The target is a rubrerythrin diiron-binding domain-containing protein from Chloroflexota.

Target sequence: MSEEATVGELFELAIAAEKTAEKLYRGLGARFAHHEEVADFWRSYAAEEAGHAKWLKRLREGLDAGRLSAPADPVTLENARQVLQFSVENTLQEIENLEDAYQLANELENSETNAIFEFLITNFSSDEETQSFLRAQLRDHVARLMIDLPTQFKSVVVRRGIKASKP

Starting minibinder sequence: MPKTKKERRREKFVEAVRKVARSVLEEVKENPKARELLEEGLRDLAEGRLPPNPEARKAANIIIFVLTVDEEEREEEERR

A model of the two together, with the target as the first chain:
């Protein structure tokens, strides 16, 4: 029996997706623990995902049962469910070098998770100041992948991994 | 089409970085302060230092990455 597509279910899926991303990025931090600057980046990046989950929980707490029972877009819910089929453990095993990690993070940050987060803060934030803050935080979070490339490791990444695109 | 999932992921990432690089170059073209920040970041990297200014680091990292990818593609073409 299919369940009704509700705002409450969308919040649950969005929170789970943010927690899954946090787990992945903490796993990347552990994979690169021998490079302190790199591990610190991934731990900080993971903490931002934990912050996203915390804000979604706070927004949900501000909604009454009527709003939580309201219909949500079934396509959006299905996209969120597909994100959760993602295996953190298997995906981490695919990561051979730092460029693989950044490429994976870029793919994840361009997935439906961030679109769903933005939808929820747009439609359920209690005031415009909170909404503006969260939009800026999300924008800066996504941009960090390009800003915080660890240049002192770039020659190592180039020598070990970037040429792997050849057959 | 023999492209793997990993190859497609790399292509999307390189495209994303190139888009940001174009944005940086347009800003530098129109903003002398942005140009000074880019030059500061590139100088720091050339001397083996991590740029301490976040904006200089952002601009320099993006440009160096694109130059690295472009050089690798040029080298692969020359090997043929």
């Amino acid at each position: 029996m299919s369940e009704e597509a509700t705002v409450g279910e969308l919040f649950e899926l969005a929170i789970a997706a943010e927690k899954t991303a946090e787990k992945l990025y903490r796993g990347l931090g552990a994979r690169f623990a021998h490079h302190e600057e790199v591990a610190d980046f991934w731990r900080s990046y993971a903490a931002e995902e934990a912050g996203h989950a915390k804000w979604l929980k706070r927004l949900r707490e501000g909604l009454d049962a009527g709003r939580l029972s309201a219909p949500a877009d079934p396509v959006t819910l299905e996209n969120a469910r597909q994100v959760l089929q993602f295996s953190v453990e298997n995906t981490l095993q695919e990561i051979e070098n730092l460029e693989d990690a950044y490429q994976l993070a870029n793919e994840l940050e361009n997935s439906e998770t961030n679109a769903i987060f933005e939808f929820l803060i747009t439609n359920f934030s209690s005031d415009e100041e909170t909404q503006s803050f969260l939009r800026a935080q999300l924008r800066d979070h996504v941009a960090r992948l390009m800003i915080d490339l660890p240049t002192q490791f770039k020659s190592v990444v180039v020598r070990r991994g970037i040429k792997a695109s050849k057959p | 089409m023999p492209k793997t999932k990993k190859e497609r992921r790399r292509e999307k990432f390189v495209e994303a970085v190139r888009k940001v690089a174009r944005s940086v170059l347009e800003e530098v073209k129109e903003n002398p302060k942005a140009r000074e920040l880019l030059e500061e970041g590139l100088r720091d990297l050339a001397e083996g230092r991590l740029p301490p200014n976040p904006e200089a680091r952002k601009a320099a990292n993006i440009i160096i990455f694109v130059l690295t990818v472009d050089e690798e593609e040029r080298e692969e073409e020359e090997r043929r």

All structures and binding effects described here are computed predictions, not measurements.

The first mutant changes K to Y at position 58, in the binder's third helix, where the lysine rests against target I147. The substitution lowers predicted affinity, so the starting design remains the baseline. The mutant has no reliably modelled pose, which leaves the cause open.

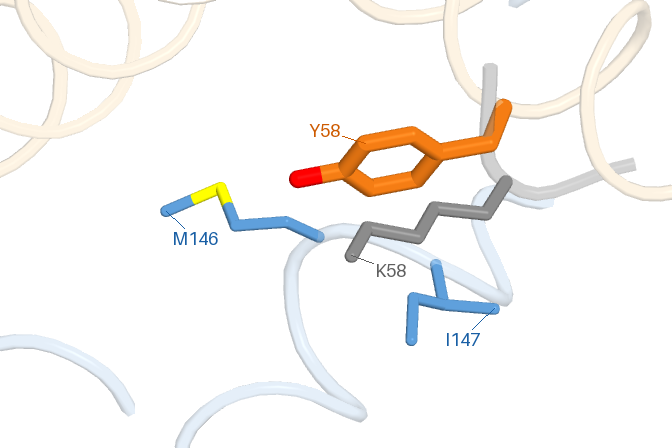
K to Y at position 58 near target M146 and I147, with the old side chain gray, the new one orange and target residues blue. Here and below, any dashes link polar atoms that lie close in one sampled model; the text counts only contacts that most of the models share.

R to M at position 9 replaces a first-helix arginine that lies against target Q103, L104 and E107 and forms a salt bridge with E107. This mutant is predicted to perform worse than the baseline. Its placement is uncertain, but methionine has no charge to pair with the glutamate, a likely cost.

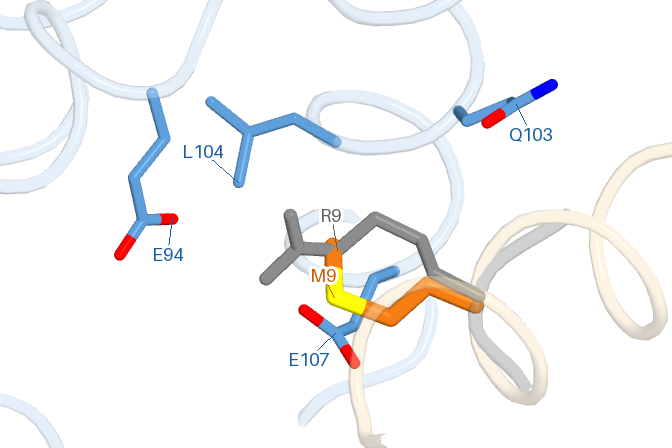
R to M at position 9, overlaid on the baseline pose, with target E94, Q103, L104 and E107.

Next door, R to S at position 10 shortens a side chain that touches target Q103. The mutant is expected to bind the target less well. No dependable pose emerges; serine may be too short to keep that contact.

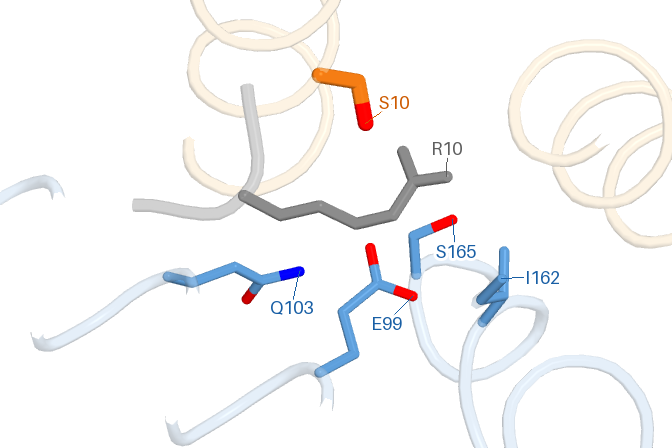
R to S at position 10, overlaid on the baseline pose, near target E99 and Q103.

K to W at position 58 puts an indole where the lysine meets target I147. This reduces modelled affinity. The new contacts are unresolved, though a rigid ring may fit poorly where a flexible chain sat.

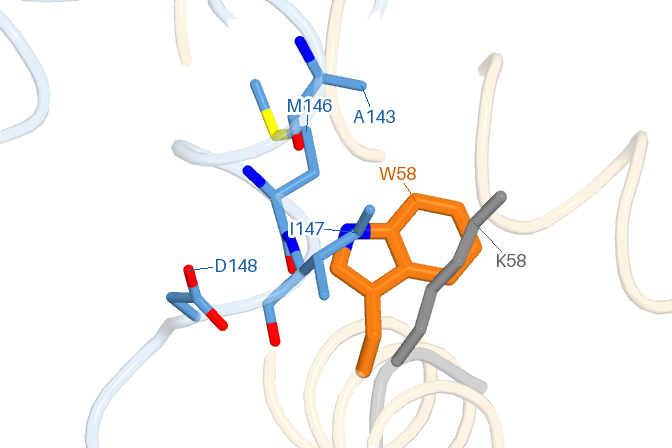
K to W at position 58, overlaid on the baseline pose, near target M146, I147 and D148.

One mutant combines F to L at position 13 with R to E at position 79. Binder F13, in the first helix, sits against target Y102, Q103, N106 and M146, while binder R79, in the third, makes no lasting contact. The pair is predicted to fare worse than the baseline. The complex cannot be modelled with confidence. Lost aromatic packing is a plausible cause, but neither substitution is isolated.

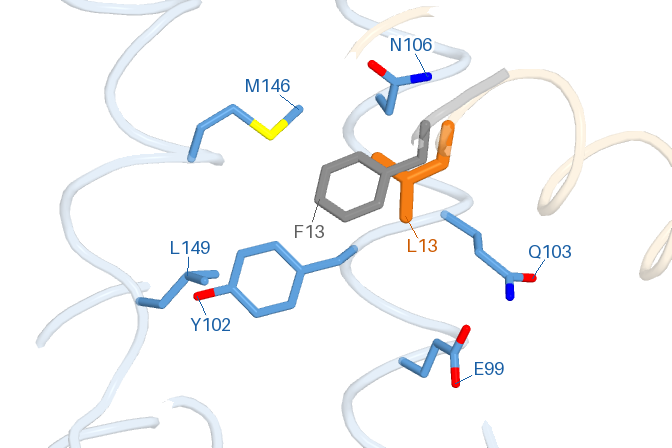
F to L at position 13, near target Y102, Q103, N106 and M146.

K to F at position 58 trades the lysine on target I147 for a phenyl ring. Predicted binding is weaker, and the pose is uncertain. With all three aromatics behind lysine, the site probably prefers a flexible or positively charged side chain.

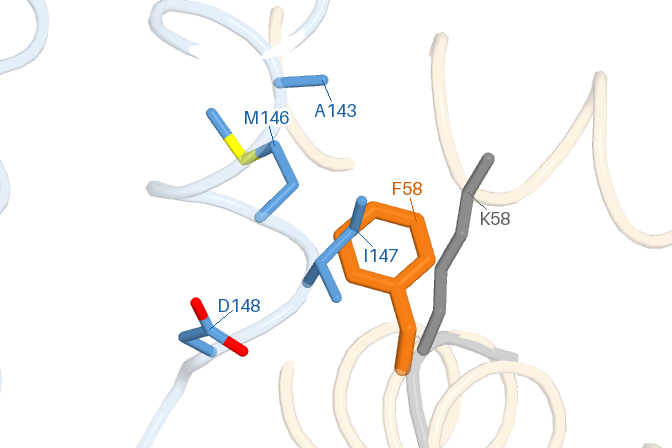
K to F at position 58, overlaid on the baseline pose, near target M146, I147 and D148.

F to I at position 13 replaces the ring that contacts target Y102, Q103, N106 and M146. The substitution lowers computed affinity. There is no trustworthy pose, but the result suggests that hydrophobicity alone does not stand in for a broad, flat ring.

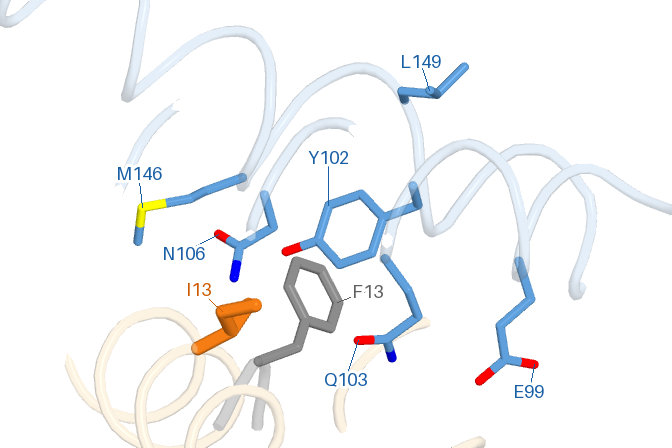
F to I at position 13, among target Y102, Q103, N106 and M146.

F to Q at position 13 comes together with N to F at position 61. The former removes that same ring; the latter removes a third-helix asparagine that touches target L149 and hydrogen-bonds to the backbone of target I147 and L149. In the predictions, this mutant trails the baseline and finds no clear pose. Phenylalanine's side chain cannot make those hydrogen bonds, though either substitution could be responsible.

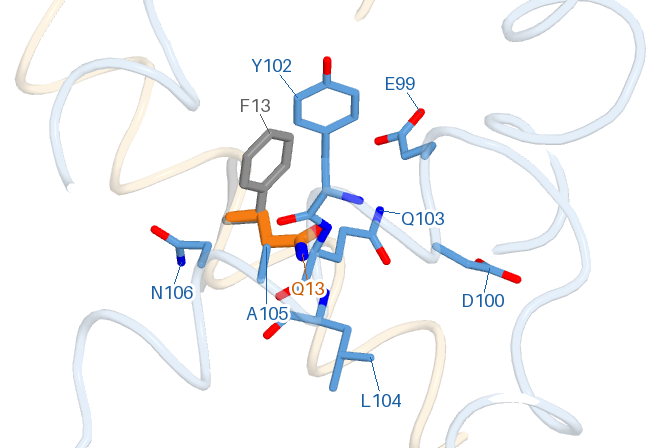
F to Q at position 13, overlaid on the baseline pose, near target Y102, Q103 and N106.

F to Y at position 65 adds a hydroxyl to a third-helix ring lying against target L149 and K154. The mutant is predicted to bind better and becomes the baseline. The tyrosine keeps target L149 and meets F153 in place of K154. No hydrogen bond appears for the hydroxyl, so the gain may reflect a better-seated ring.

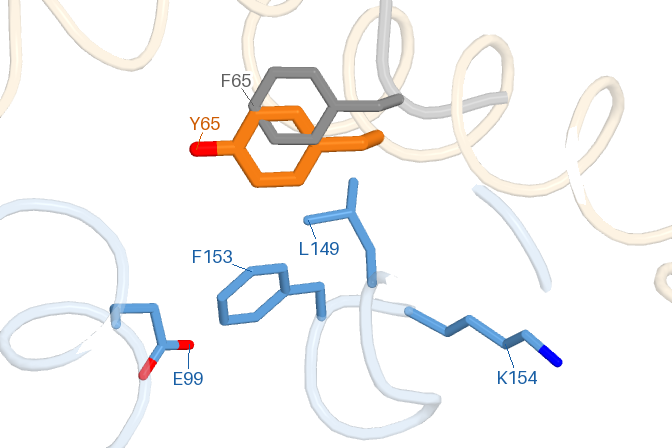
F to Y at position 65, with target E99, L149, F153 and K154.

I to V at position 62 trims one carbon from a third-helix residue that touches target L149 in the current baseline. The substitution raises predicted affinity greatly and is carried forward. The valine contacts target M146, and the binder shifts: its R57 gains contact with target I147 and a salt bridge to D148, and its K58 reaches target M146, which its F13 leaves. The smaller side chain probably lets this helix settle more favorably.

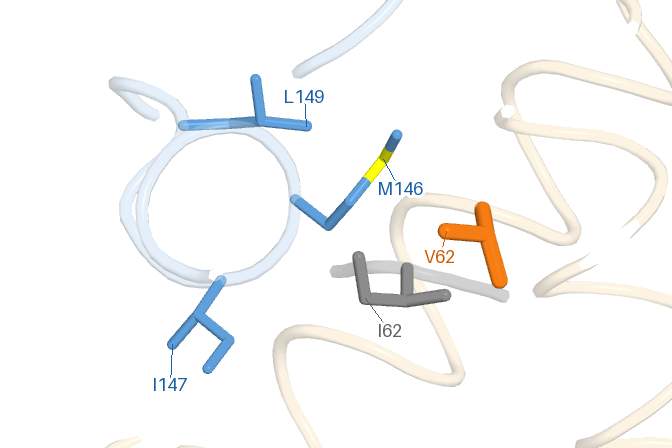
I to V at position 62, with target M146, I147 and L149.

K to R at position 5 alters a first-helix residue with no consistent target contact. Predicted performance is on par with the baseline, which stays as it is. The arginine also finds no steady partner, which likely explains the tie.

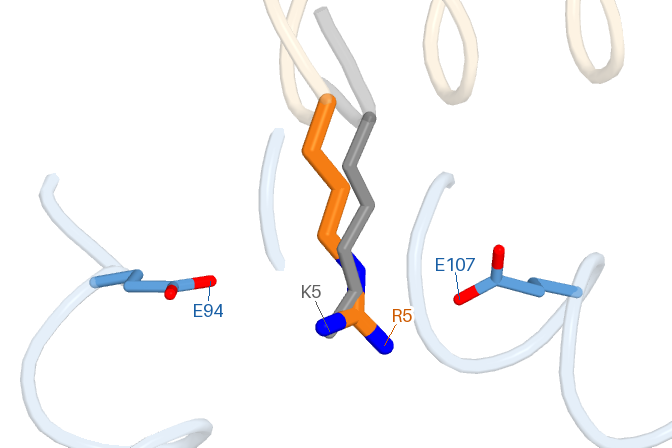
K to R at position 5, with target E94 and E107.

F to L at position 13 is now paired with R to E at position 57. Binder F13 touches target Y102, Q103 and N106; binder R57, in the third helix, lies on target I147 and pairs with D148. The mutant is expected to bind far worse, and its pose is unresolved. Glutamate could repel target D148 and leucine could cover less surface, but their shares cannot be separated.

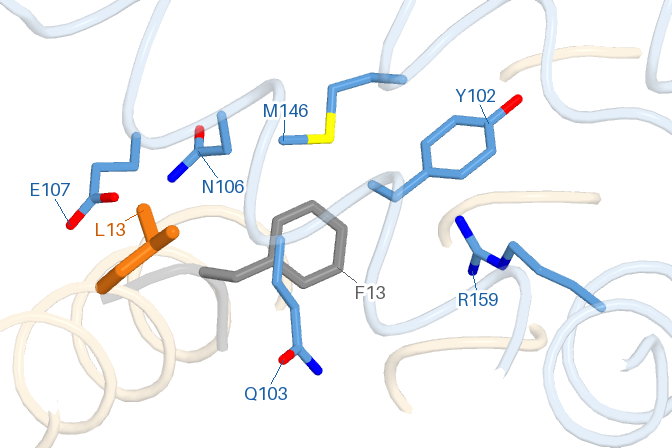
F to L at position 13, overlaid on the baseline pose, near target Y102, Q103 and N106.

R to Q at position 49 removes a charge from a binder loop residue that has no stable contact with the target. Predicted affinity falls sharply, and no reliable pose is found. The contacts do not explain this loss.

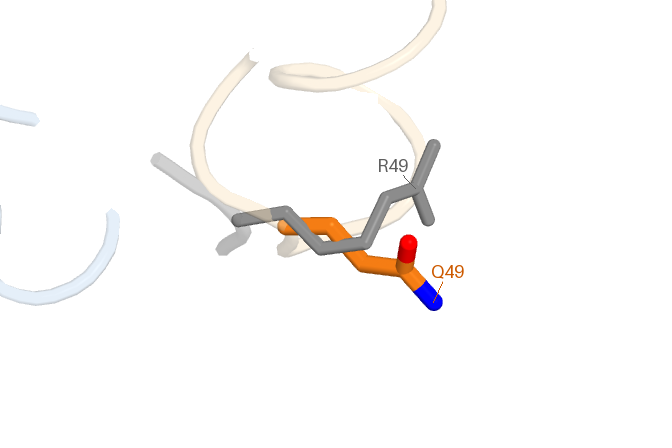
R to Q at position 49, overlaid on the baseline pose, with no target residue close enough to draw.

R to K at position 57 keeps the charge of the residue that engages target I147 and D148. The mutant performs far worse than the baseline in the predictions and cannot be placed with confidence. Charge alone seems insufficient here; arginine's reach and flat guanidinium group may be needed to serve both partners.

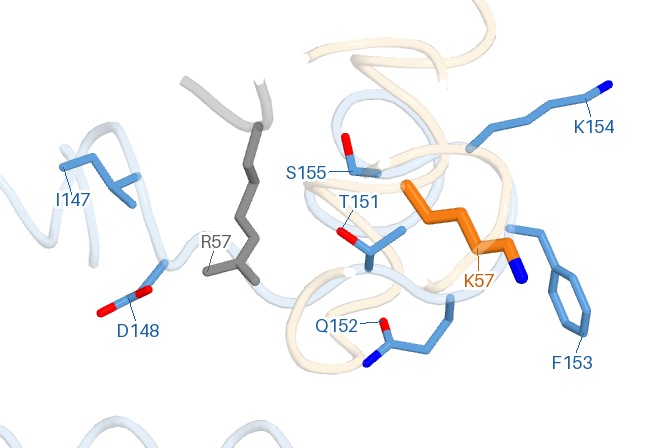
R to K at position 57, overlaid on the baseline pose, near target I147 and D148.

F to Q at position 13, on its own, swaps the ring on target Y102, Q103 and N106 for a polar amide. Modelled binding is much weaker, with no well-defined pose. Although these target residues carry polar groups, they appear to favor an aromatic face to pack against.

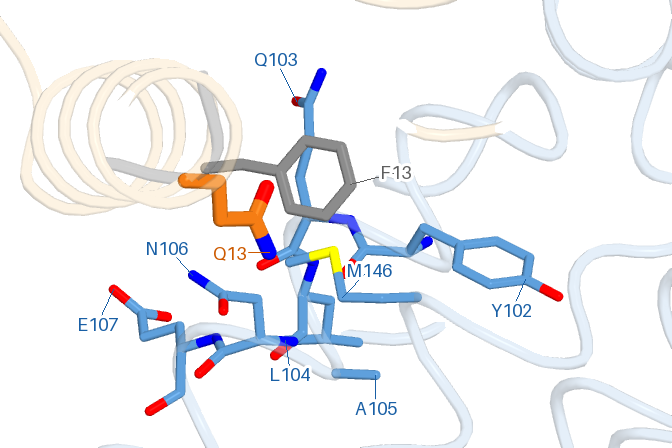
F to Q at position 13, overlaid on the baseline pose, beside target Y102, Q103 and N106.

Another mutant joins K to R at position 5 with L to K at position 50. Binder K5 has no steady partner, and binder L50, in a loop, only grazes target T151. Together the substitutions raise predicted affinity, and both enter the baseline. Binder K50 forms a salt bridge with target E37, while binder R5 lies against target F86 and pairs with E107. The pose shifts, bringing binder K6 to the backbone of target E94, binder A46 onto target I162, and binder E72 into a salt bridge with target K154. Since the arginine alone made no clear difference, the lysine probably drives the gain, by itself or in concert with it.

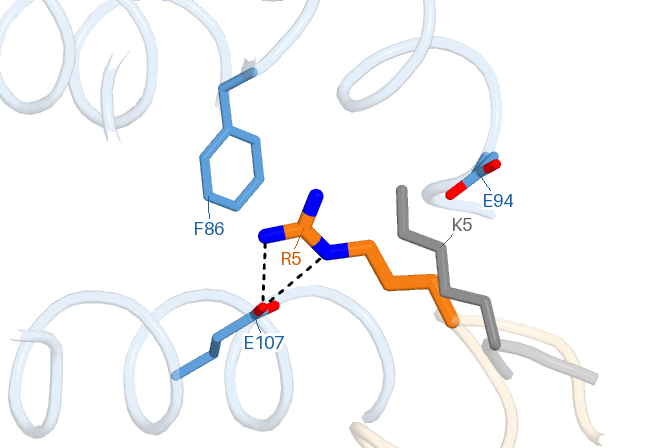
K to R at position 5, with target F86, E94 and E107.

G to L at position 41 adds a side chain in the binder's second helix, at a site without regular target contact. This mutant is predicted to perform far below the baseline and has no dependable pose. Interface contacts offer no explanation; leucine may crowd the binder's own fold.

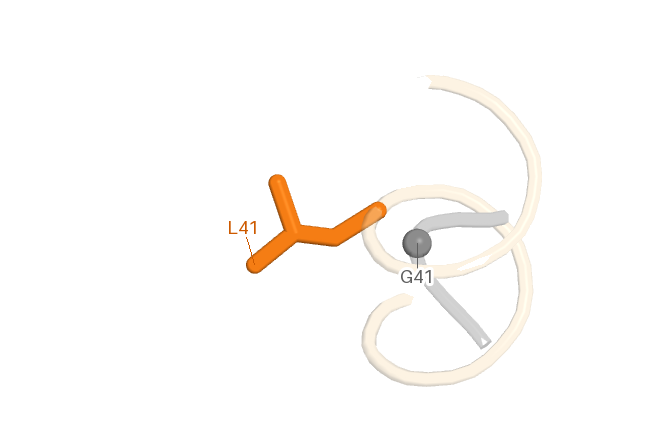
G to L at position 41, overlaid on the baseline pose, with no target residue close enough to draw.

F to G at position 13 deletes the side chain that now contacts target Y102, Q103, N106 and L149. The mutant is expected to bind far worse. Glycine only brushes target Q103 and N106, and the binder moves: its R5 loses target F86 and E107, and its V17 loses target L149. New contacts from binder K6, R10 and Y65, to target D100, E99 and Q103 respectively, apparently cannot make up for the missing ring.

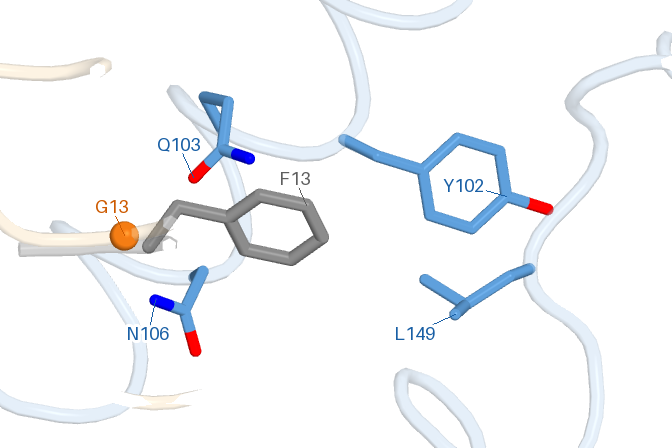
F to G at position 13, with target Y102, Q103, N106 and L149.

The best design overall carries K to R at position 5, L to K at position 50, I to V at position 62 and F to Y at position 65. It is predicted to bind far better than the start, with a confidently modelled interface.

Final sequence: MPKTRKERRREKFVEAVRKVARSVLEEVKENPKARELLEEGLRDLAEGRKPPNPEARKAANVIIYVLTVDEEEREEEERR

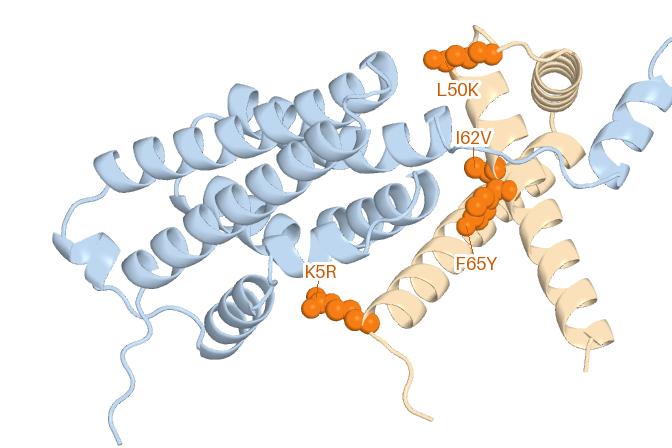
The whole final complex, with the target pale blue, the binder pale orange and side chains that differ from the start as orange spheres.

The predictions favor a binder that grips two patches of this target. On the binder's first helix, they favor phenylalanine at position 13 against target Y102, Q103, N106 and L149, and long, positive side chains at positions 9 and 10. Binder R5, K6 and R9 between them pair with the acidic target residues E94, D100 and E107.

Along target M146 to L149, the favored third helix has arginine at 57, lysine at 58, the compact valine at 62 and tyrosine at 65. Its asparagine at 61 supplies hydrogen bonds to the target backbone, though it is never varied alone. In the binder's loop, lysine at 50 reaches target E37 and is favored alongside arginine at 5.

The predictions argue against smaller or polar residues at binder position 13, aromatics at 58, and giving up the arginines at 9, 10 or 57, even for lysine at 57. They also favor keeping binder G41 and R49, although neither makes steady contact with the target.